Scientist: The target is a DNA mismatch repair protein: MSIQTLSAPAVHRVRDGYWRVTAASGIVLGYVEEVADPQGPRFRARRLYSSGRVGDVGEFGQRAEAVECLR
The starting nanobody is: EVQLVESGGGLVQAGGSLRLSCAASGFTVSSYIMDWYRQAPGKQRVVVASIFINGRTFYSNSVKGRFTISRDNAKNTVYLQMNSLKPEDTAVYYCAADPSSGTISEEYIYWGQGTQVTVSS

Here is the predicted structure of the unmutated complex.
């Protein structure tokens, strides 16, 4: 029996338009922020590195894309 | 200078309780996501409890129902009440402050030096 669900990240709303992303294990992967744009909101992903640094990774048209890039 | 100082760790029998404290200076705890992480020997550091700026809390599944995070803004201090402790809770516990603003391209988590919790069977 194969189970594929163990890798899905969890997304926790910190405040409106700002989320923290964690692996199922509890490792914090990073953060997603909604950013205003004339063509609709975009979603900026920032990764938490093992050093404690939080750095930009990318900006996406859908929150799910931003979350997936932090995997 | 930002500083986080954990205290309250120690040796406790399974089923027992401990209360950890995290005294913060150089910033206001209500302006950050405040976390308790733990790191067991040979494992990566993981978040077990968080209190968000708006006061919402998060708990990992392994501690939900047994641990309670709280914040005393007047004392600029965060607590972790740990009940029904198990040997699996043995770890170094770290207080941390996560970035909360999302307005800059590069930030750092602030960490304390940790406090050891050992739960004997």
């Amino acid at each position: 029996m194969s189970i594929q669900t163990l890798s899905a990240p969890a997304v926790h709303r910190v405040r409106d338009g700002y989320w923290r992303v964690t692996a199922a294990s509890g490792i914090v992967l990073g953060y997603v922020e909604e950013v205003a744009d004339p063509q609709g909101p975009r979603f900026r992903a920032r990764r938490l590195y093992s050093s404690g640094r939080v750095g930009d990774v990318g900006e996406f048209g859908q929150r799910a894309e931003a979350v997936e890039c932090l995997r | 200078e930002v500083q986080l100082v954990e205290s309250g760790g120690g040796l406790v029998q399974a089923g027992g309780s401990l209360r950890l404290s995290c005294a913060a200076s150089g910033f206001t705890v209500s302006s950050y996501i405040m976390d308790w992480y733990r790191q067991a020997p040979g494992k990566q550091r993981v978040v077990v409890a968080s209190i968000f700026i708006n006061g919402r809390t998060f708990y990992s599944n392994s501690v939900k129902g047994r641990f309670t995070i709280s914040r005393d803004n007047a004392k600029n201090t965060v607590y972790l009440q740990m009940n029904s402790l198990k040997p699996e809770d043995t770890a170094v516990y770290y207080c941390a402050a996560d970035p909360s603003s999302g307005t800059i391209s590069e930030e750092y988590i602030y960490w304390g030096q940790g406090t050891q919790v050992t739960v004997s069977s």
How does it sit?

Colleague: The model cannot place it with confidence. All structures and binding effects here are computed, with nothing measured. Numbering runs sequentially along each chain, without an antibody scheme.

Scientist: The first candidate pairs I33P in CDR1 with S105R in CDR3, neither with reliable contacts beforehand. What happens?

Colleague: Predicted affinity rises, and both are carried forward. P33 rests against target V14. R105 makes a salt bridge with target D56 and a backbone hydrogen bond to target R46, though it lies near the target's like-charged R44. Either mutation could be responsible.

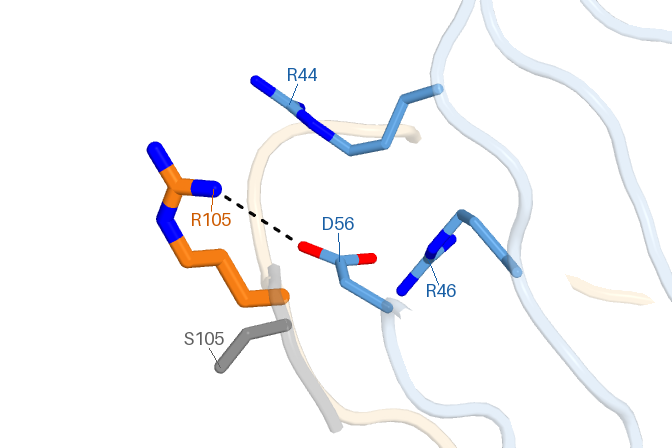
S105R, with the old side chain gray, the new one orange, and target R44, R46 and D56 blue. Only one of the repeated predictions is pictured each time, with dashes for its possible hydrogen bonds; the description keeps to bonds found in a majority of the models.

Scientist: E107 in CDR3 pairs backbone to backbone with target V54. What about E107R?

Colleague: Predicted affinity holds level, so E107 stays. The pairing survives, though binder Y108 loses contact with target G52. A main-chain bond probably cares little about side-chain charge.

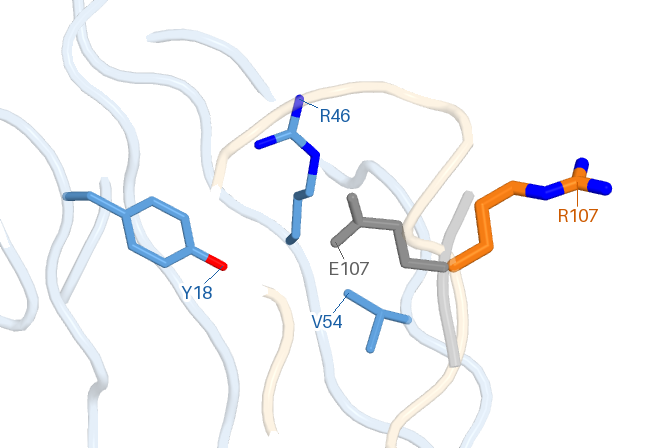
E107R beside target Y18, R46 and V54.

Scientist: F52 in CDR2 leans on target V14. How does F52H fare?

Colleague: It is disfavored by the calculation, and the binder's placement becomes uncertain. The smaller, more polar histidine may cover valine poorly.

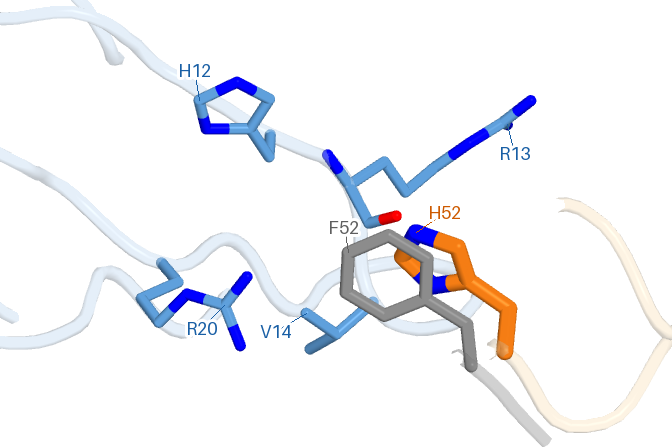
F52H with target H12, R13, V14 and R20.

Scientist: And Y108R, where the CDR3 tyrosine touches target G52 and R53?

Colleague: The calculation has no real preference, so Y108 stays. Arginine still lies against target R53, suggesting that another long side chain can serve.

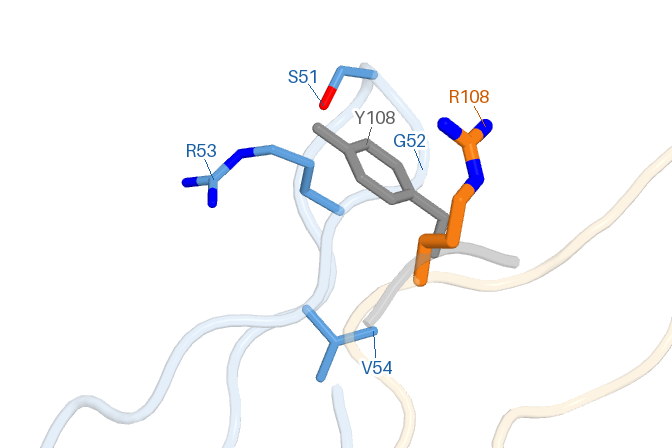
Y108R near target S51, G52, R53 and V54.

Scientist: What if F52, against target V14, takes the mutation F52W?

Colleague: That is a predicted gain, and it joins the best design so far. W52 contacts target V14 and R20 and hydrogen-bonds to the target's R13 backbone. Binder P99 gains a backbone bond to target Y18, while binder Y108 leaves target G52. Since histidine also offers a ring NH, tryptophan's larger surface probably matters alongside its new bond.

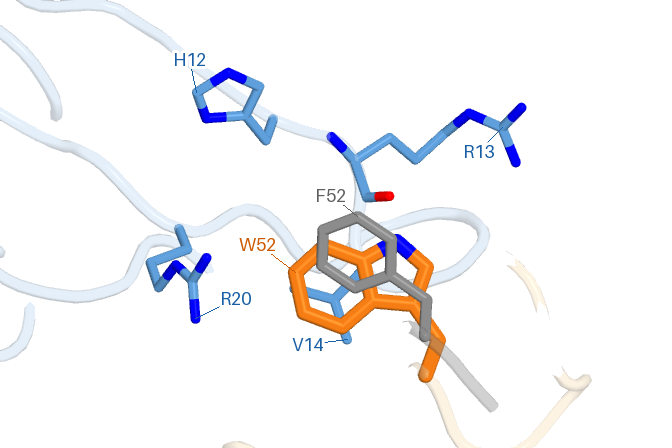
F52W among target H12, R13, V14 and R20.

Scientist: D35 in CDR1 forms a salt bridge with target R20. What does D35N do?

Colleague: Predicted affinity falls sharply. N35 keeps only a hydrogen bond to that arginine, and binder R56 loses its bond to the target's R13 backbone. Asparagine is nearly the same size, so the missing charge is the likely cause.

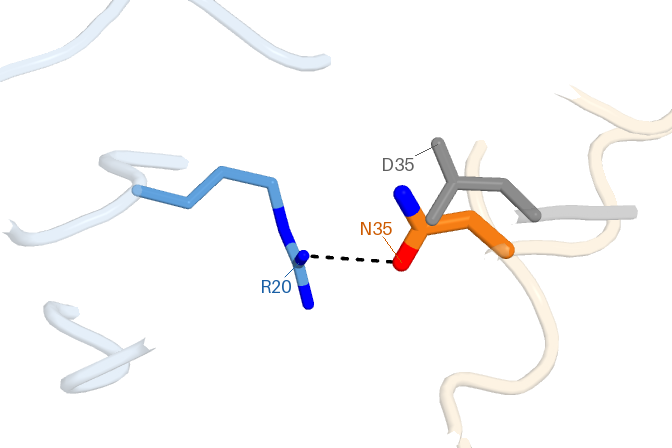
D35N next to target R20.

Scientist: I53 in CDR2 has no consistent partner. What about I53E?

Colleague: This candidate is more likely to bind, by the model, and becomes the best design so far. E53 forms a salt bridge with target R15, apparently putting an idle position to use.

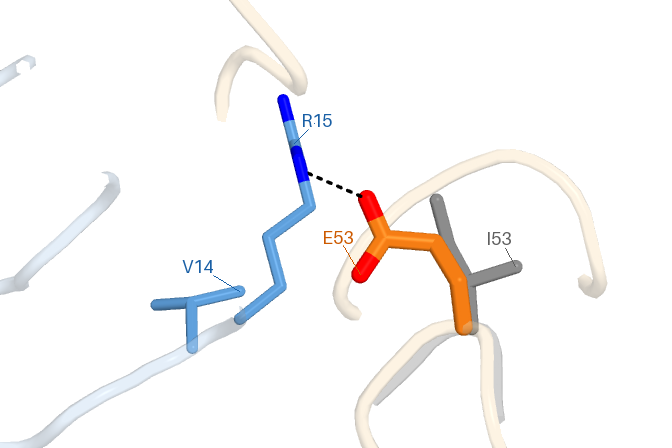
I53E with target V14 and R15.

Scientist: P99 in CDR3 nestles against target Y31, R46 and V54, with a backbone bond to target Y18. And P99R?

Colleague: A large predicted loss. R99 finds no stable partner. Binder S100 and S101 shift their contacts, binder D98 loses its salt bridge to target R20, and W52 its bond to target R13. Proline probably both fits this spot and shapes the loop.

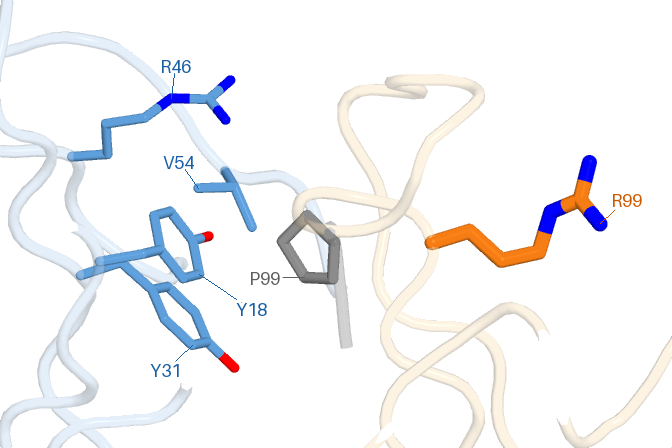
P99R among target Y18, Y31, R46 and V54.

Scientist: Y108 now rests on target R53. How about Y108P?

Colleague: The calculation strongly disfavors it. P108 makes no lasting contact, and bonds from binder W52 to target R13 and binder S101 to target R46 disappear. As arginine is tolerated, proline may distort this stretch, where both neighbors pair with the target's backbone.

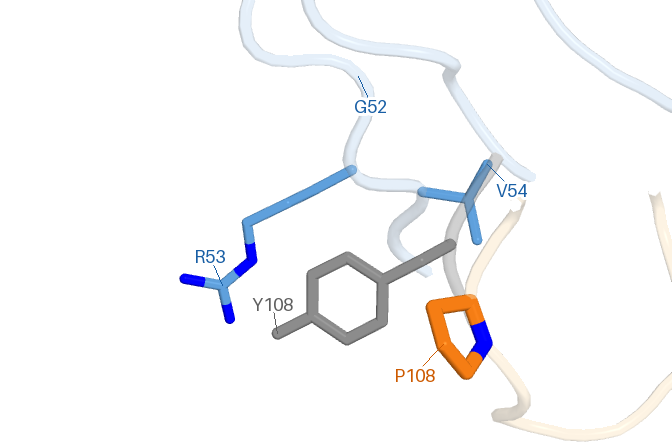
Y108P beside target G52, R53 and V54.

Scientist: S100 in CDR3 has a backbone bond to target R15. What follows from S100D?

Colleague: Predicted affinity falls. Yet D100 gains a salt bridge to target R15 and a backbone bond to target R46, while binder S101 trades its R46 bond for contacts with target R15 and Y18. The contacts do not readily explain the loss.

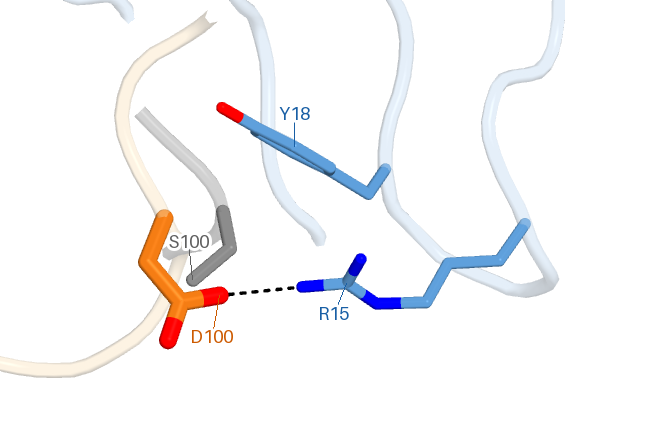
S100D near target R15 and Y18.

Scientist: S50 in CDR2 hydrogen-bonds to target R20. And S50D?

Colleague: The design is far less likely to bind, by the model, and has no dependable placement. Binder D35 and D98 already engage that arginine, so another carboxylate may crowd and repel them.

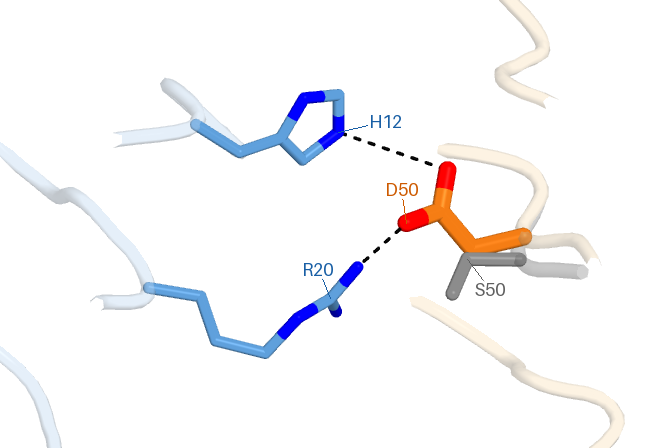
S50D with target H12 and R20.

Scientist: What about F58L with P99R? F58 in CDR2 touches target H12, and P99 meets target Y18, Y31, R46 and V54.

Colleague: Together they give a large predicted loss. L58 still touches the histidine, but R99 is unengaged, and binder S100, S101 and G102 lose their original backbone bonds. P99R, strongly disfavored alone, probably suffices to explain it.

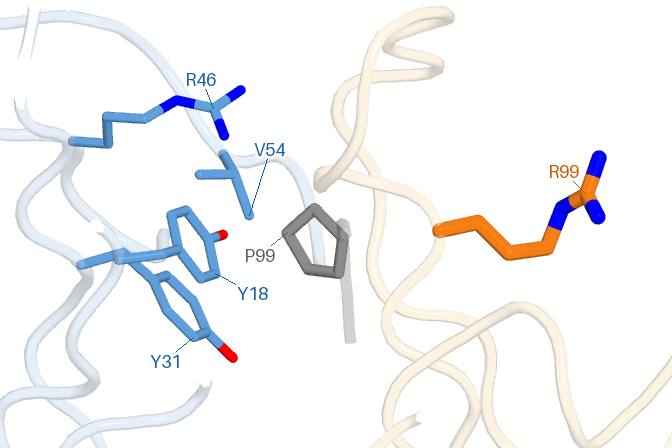
P99R with target Y18, Y31, R46 and V54.

Scientist: Suppose P99R, at that same site, comes with E106I, where the CDR3 glutamate has a backbone bond to target R46?

Colleague: The pair is disfavored by the calculation. Neither new residue holds a contact, and more loop backbone bonds go. Binder R105 gains a salt bridge with target E33 but sits near target R44 and R46. The loop probably rearranges, and E106I's own effect is unresolved.

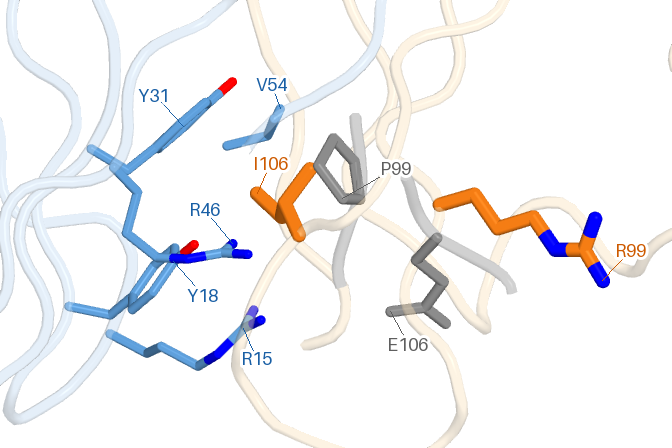
P99R and E106I, with the old binder laid onto the new pose, near target R15, Y18, Y31, R46 and V54.

Scientist: And F58L alone, at the contact with target H12?

Colleague: Predicted affinity is essentially unchanged, so F58 stays. Leucine keeps the contact, and binder R56 no longer sits close to the charge of target R13. An aromatic ring seems unnecessary.

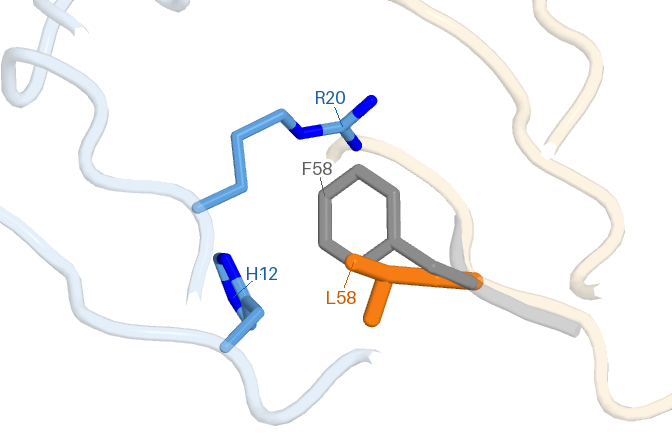
F58L beside target H12 and R20.

Scientist: What does F58I do against that histidine?

Colleague: It brings neither a predicted gain nor a loss, and is not kept. I58 touches target H12. Binder I104 gains a backbone bond to target R46, while binder R56 loses its bonds to target R13 and V14. A branched hydrophobic group apparently serves too.

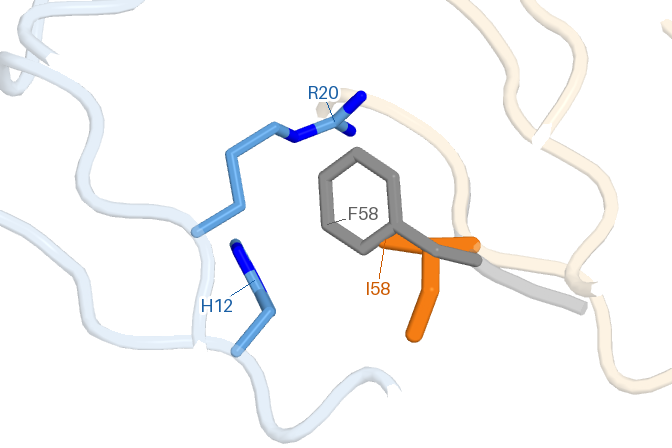
F58I near target H12 and R20.

Scientist: I109 in CDR3 lies against target L48 and pairs with the target's G52 backbone. What about I109W?

Colleague: Predicted affinity falls steeply. W109 gives up both contacts for one with target V54, and binder W52 and R56 each lose a hydrogen bond. The bulky ring may not fit, shifting the whole binder.

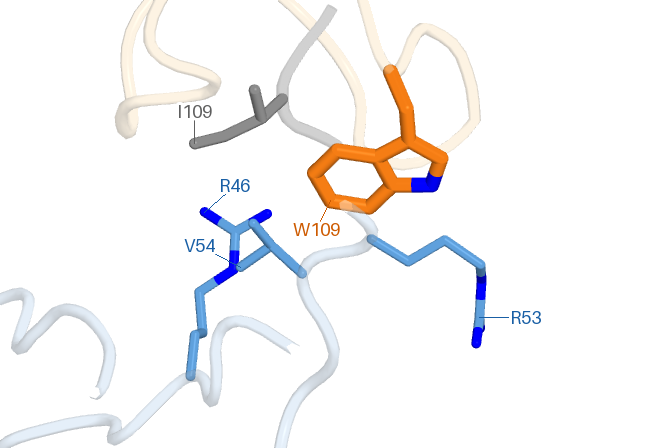
I109W, with the old binder laid onto the new pose, beside target R46, R53 and V54.

Scientist: And F58S, replacing the ring on target H12?

Colleague: It is strongly disfavored by the calculation. Serine only grazes the histidine, binder V46 leaves target I27, and binder W52 and R56 lose bonds to target R13 and V14. With leucine and isoleucine tolerated, this position seems to need hydrophobic bulk.

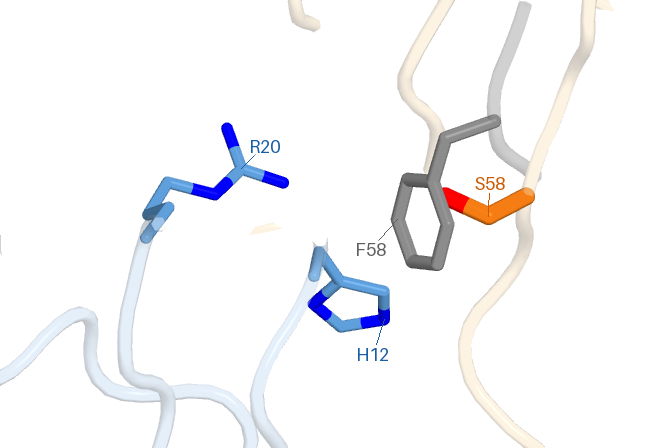
F58S with target H12 and R20.

Scientist: S101 in CDR3 has a backbone bond to target R46. How does S101D fare?

Colleague: The prediction hardly moves, so S101 stays. D101 merely brushes target R15 and R46. New bonds from binder I104 to target R46 and binder R105 to target D56 may compensate.

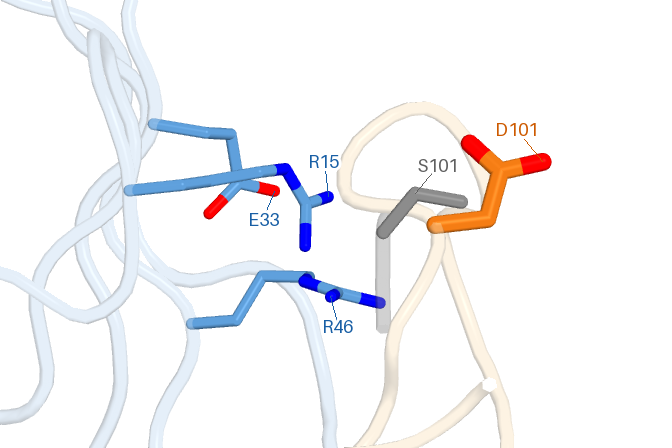
S101D near target R15, E33 and R46.

Scientist: Which design is best overall?

Colleague: The one carrying I33P, F52W, I53E and S105R: EVQLVESGGGLVQAGGSLRLSCAASGFTVSSYPMDWYRQAPGKQRVVVASIWENGRTFYSNSVKGRFTISRDNAKNTVYLQMNSLKPEDTAVYYCAADPSSGTIREEYIYWGQGTQVTVSS
It shows a large predicted gain over the start, with moderate confidence in the modelled interface.

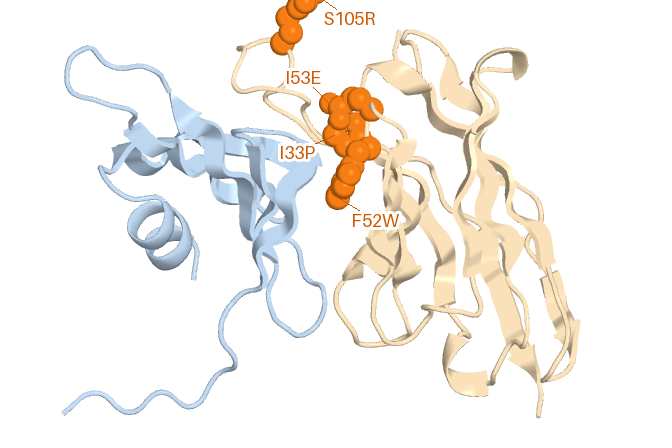
The final complex, with the target pale blue, the binder pale orange, and side chains changed from the start as orange spheres.

Scientist: What does this target want from a binder?

Colleague: The predictions favor carefully placed acids: binder D35 and D98 at target R20, with a neutral S50 alongside, and binder E53 at target R15. They favor a large aromatic at binder position 52, hydrophobic bulk at 58, proline at 99 and isoleucine over tryptophan at 109. Binder E107 and I109 pair with a target strand through their backbones, while framework Y37, Q44, V46 and V47, never varied, cover target G26 to V28. Binder P33 and R105 are supported only as a pair, and neither holds a steady contact in the final model.

In the binder, the predictions argue against neutralizing 35, adding aspartate at 50 or 100, putting smaller polar residues at 52 or 58, and placing arginine at 99 or proline at 108.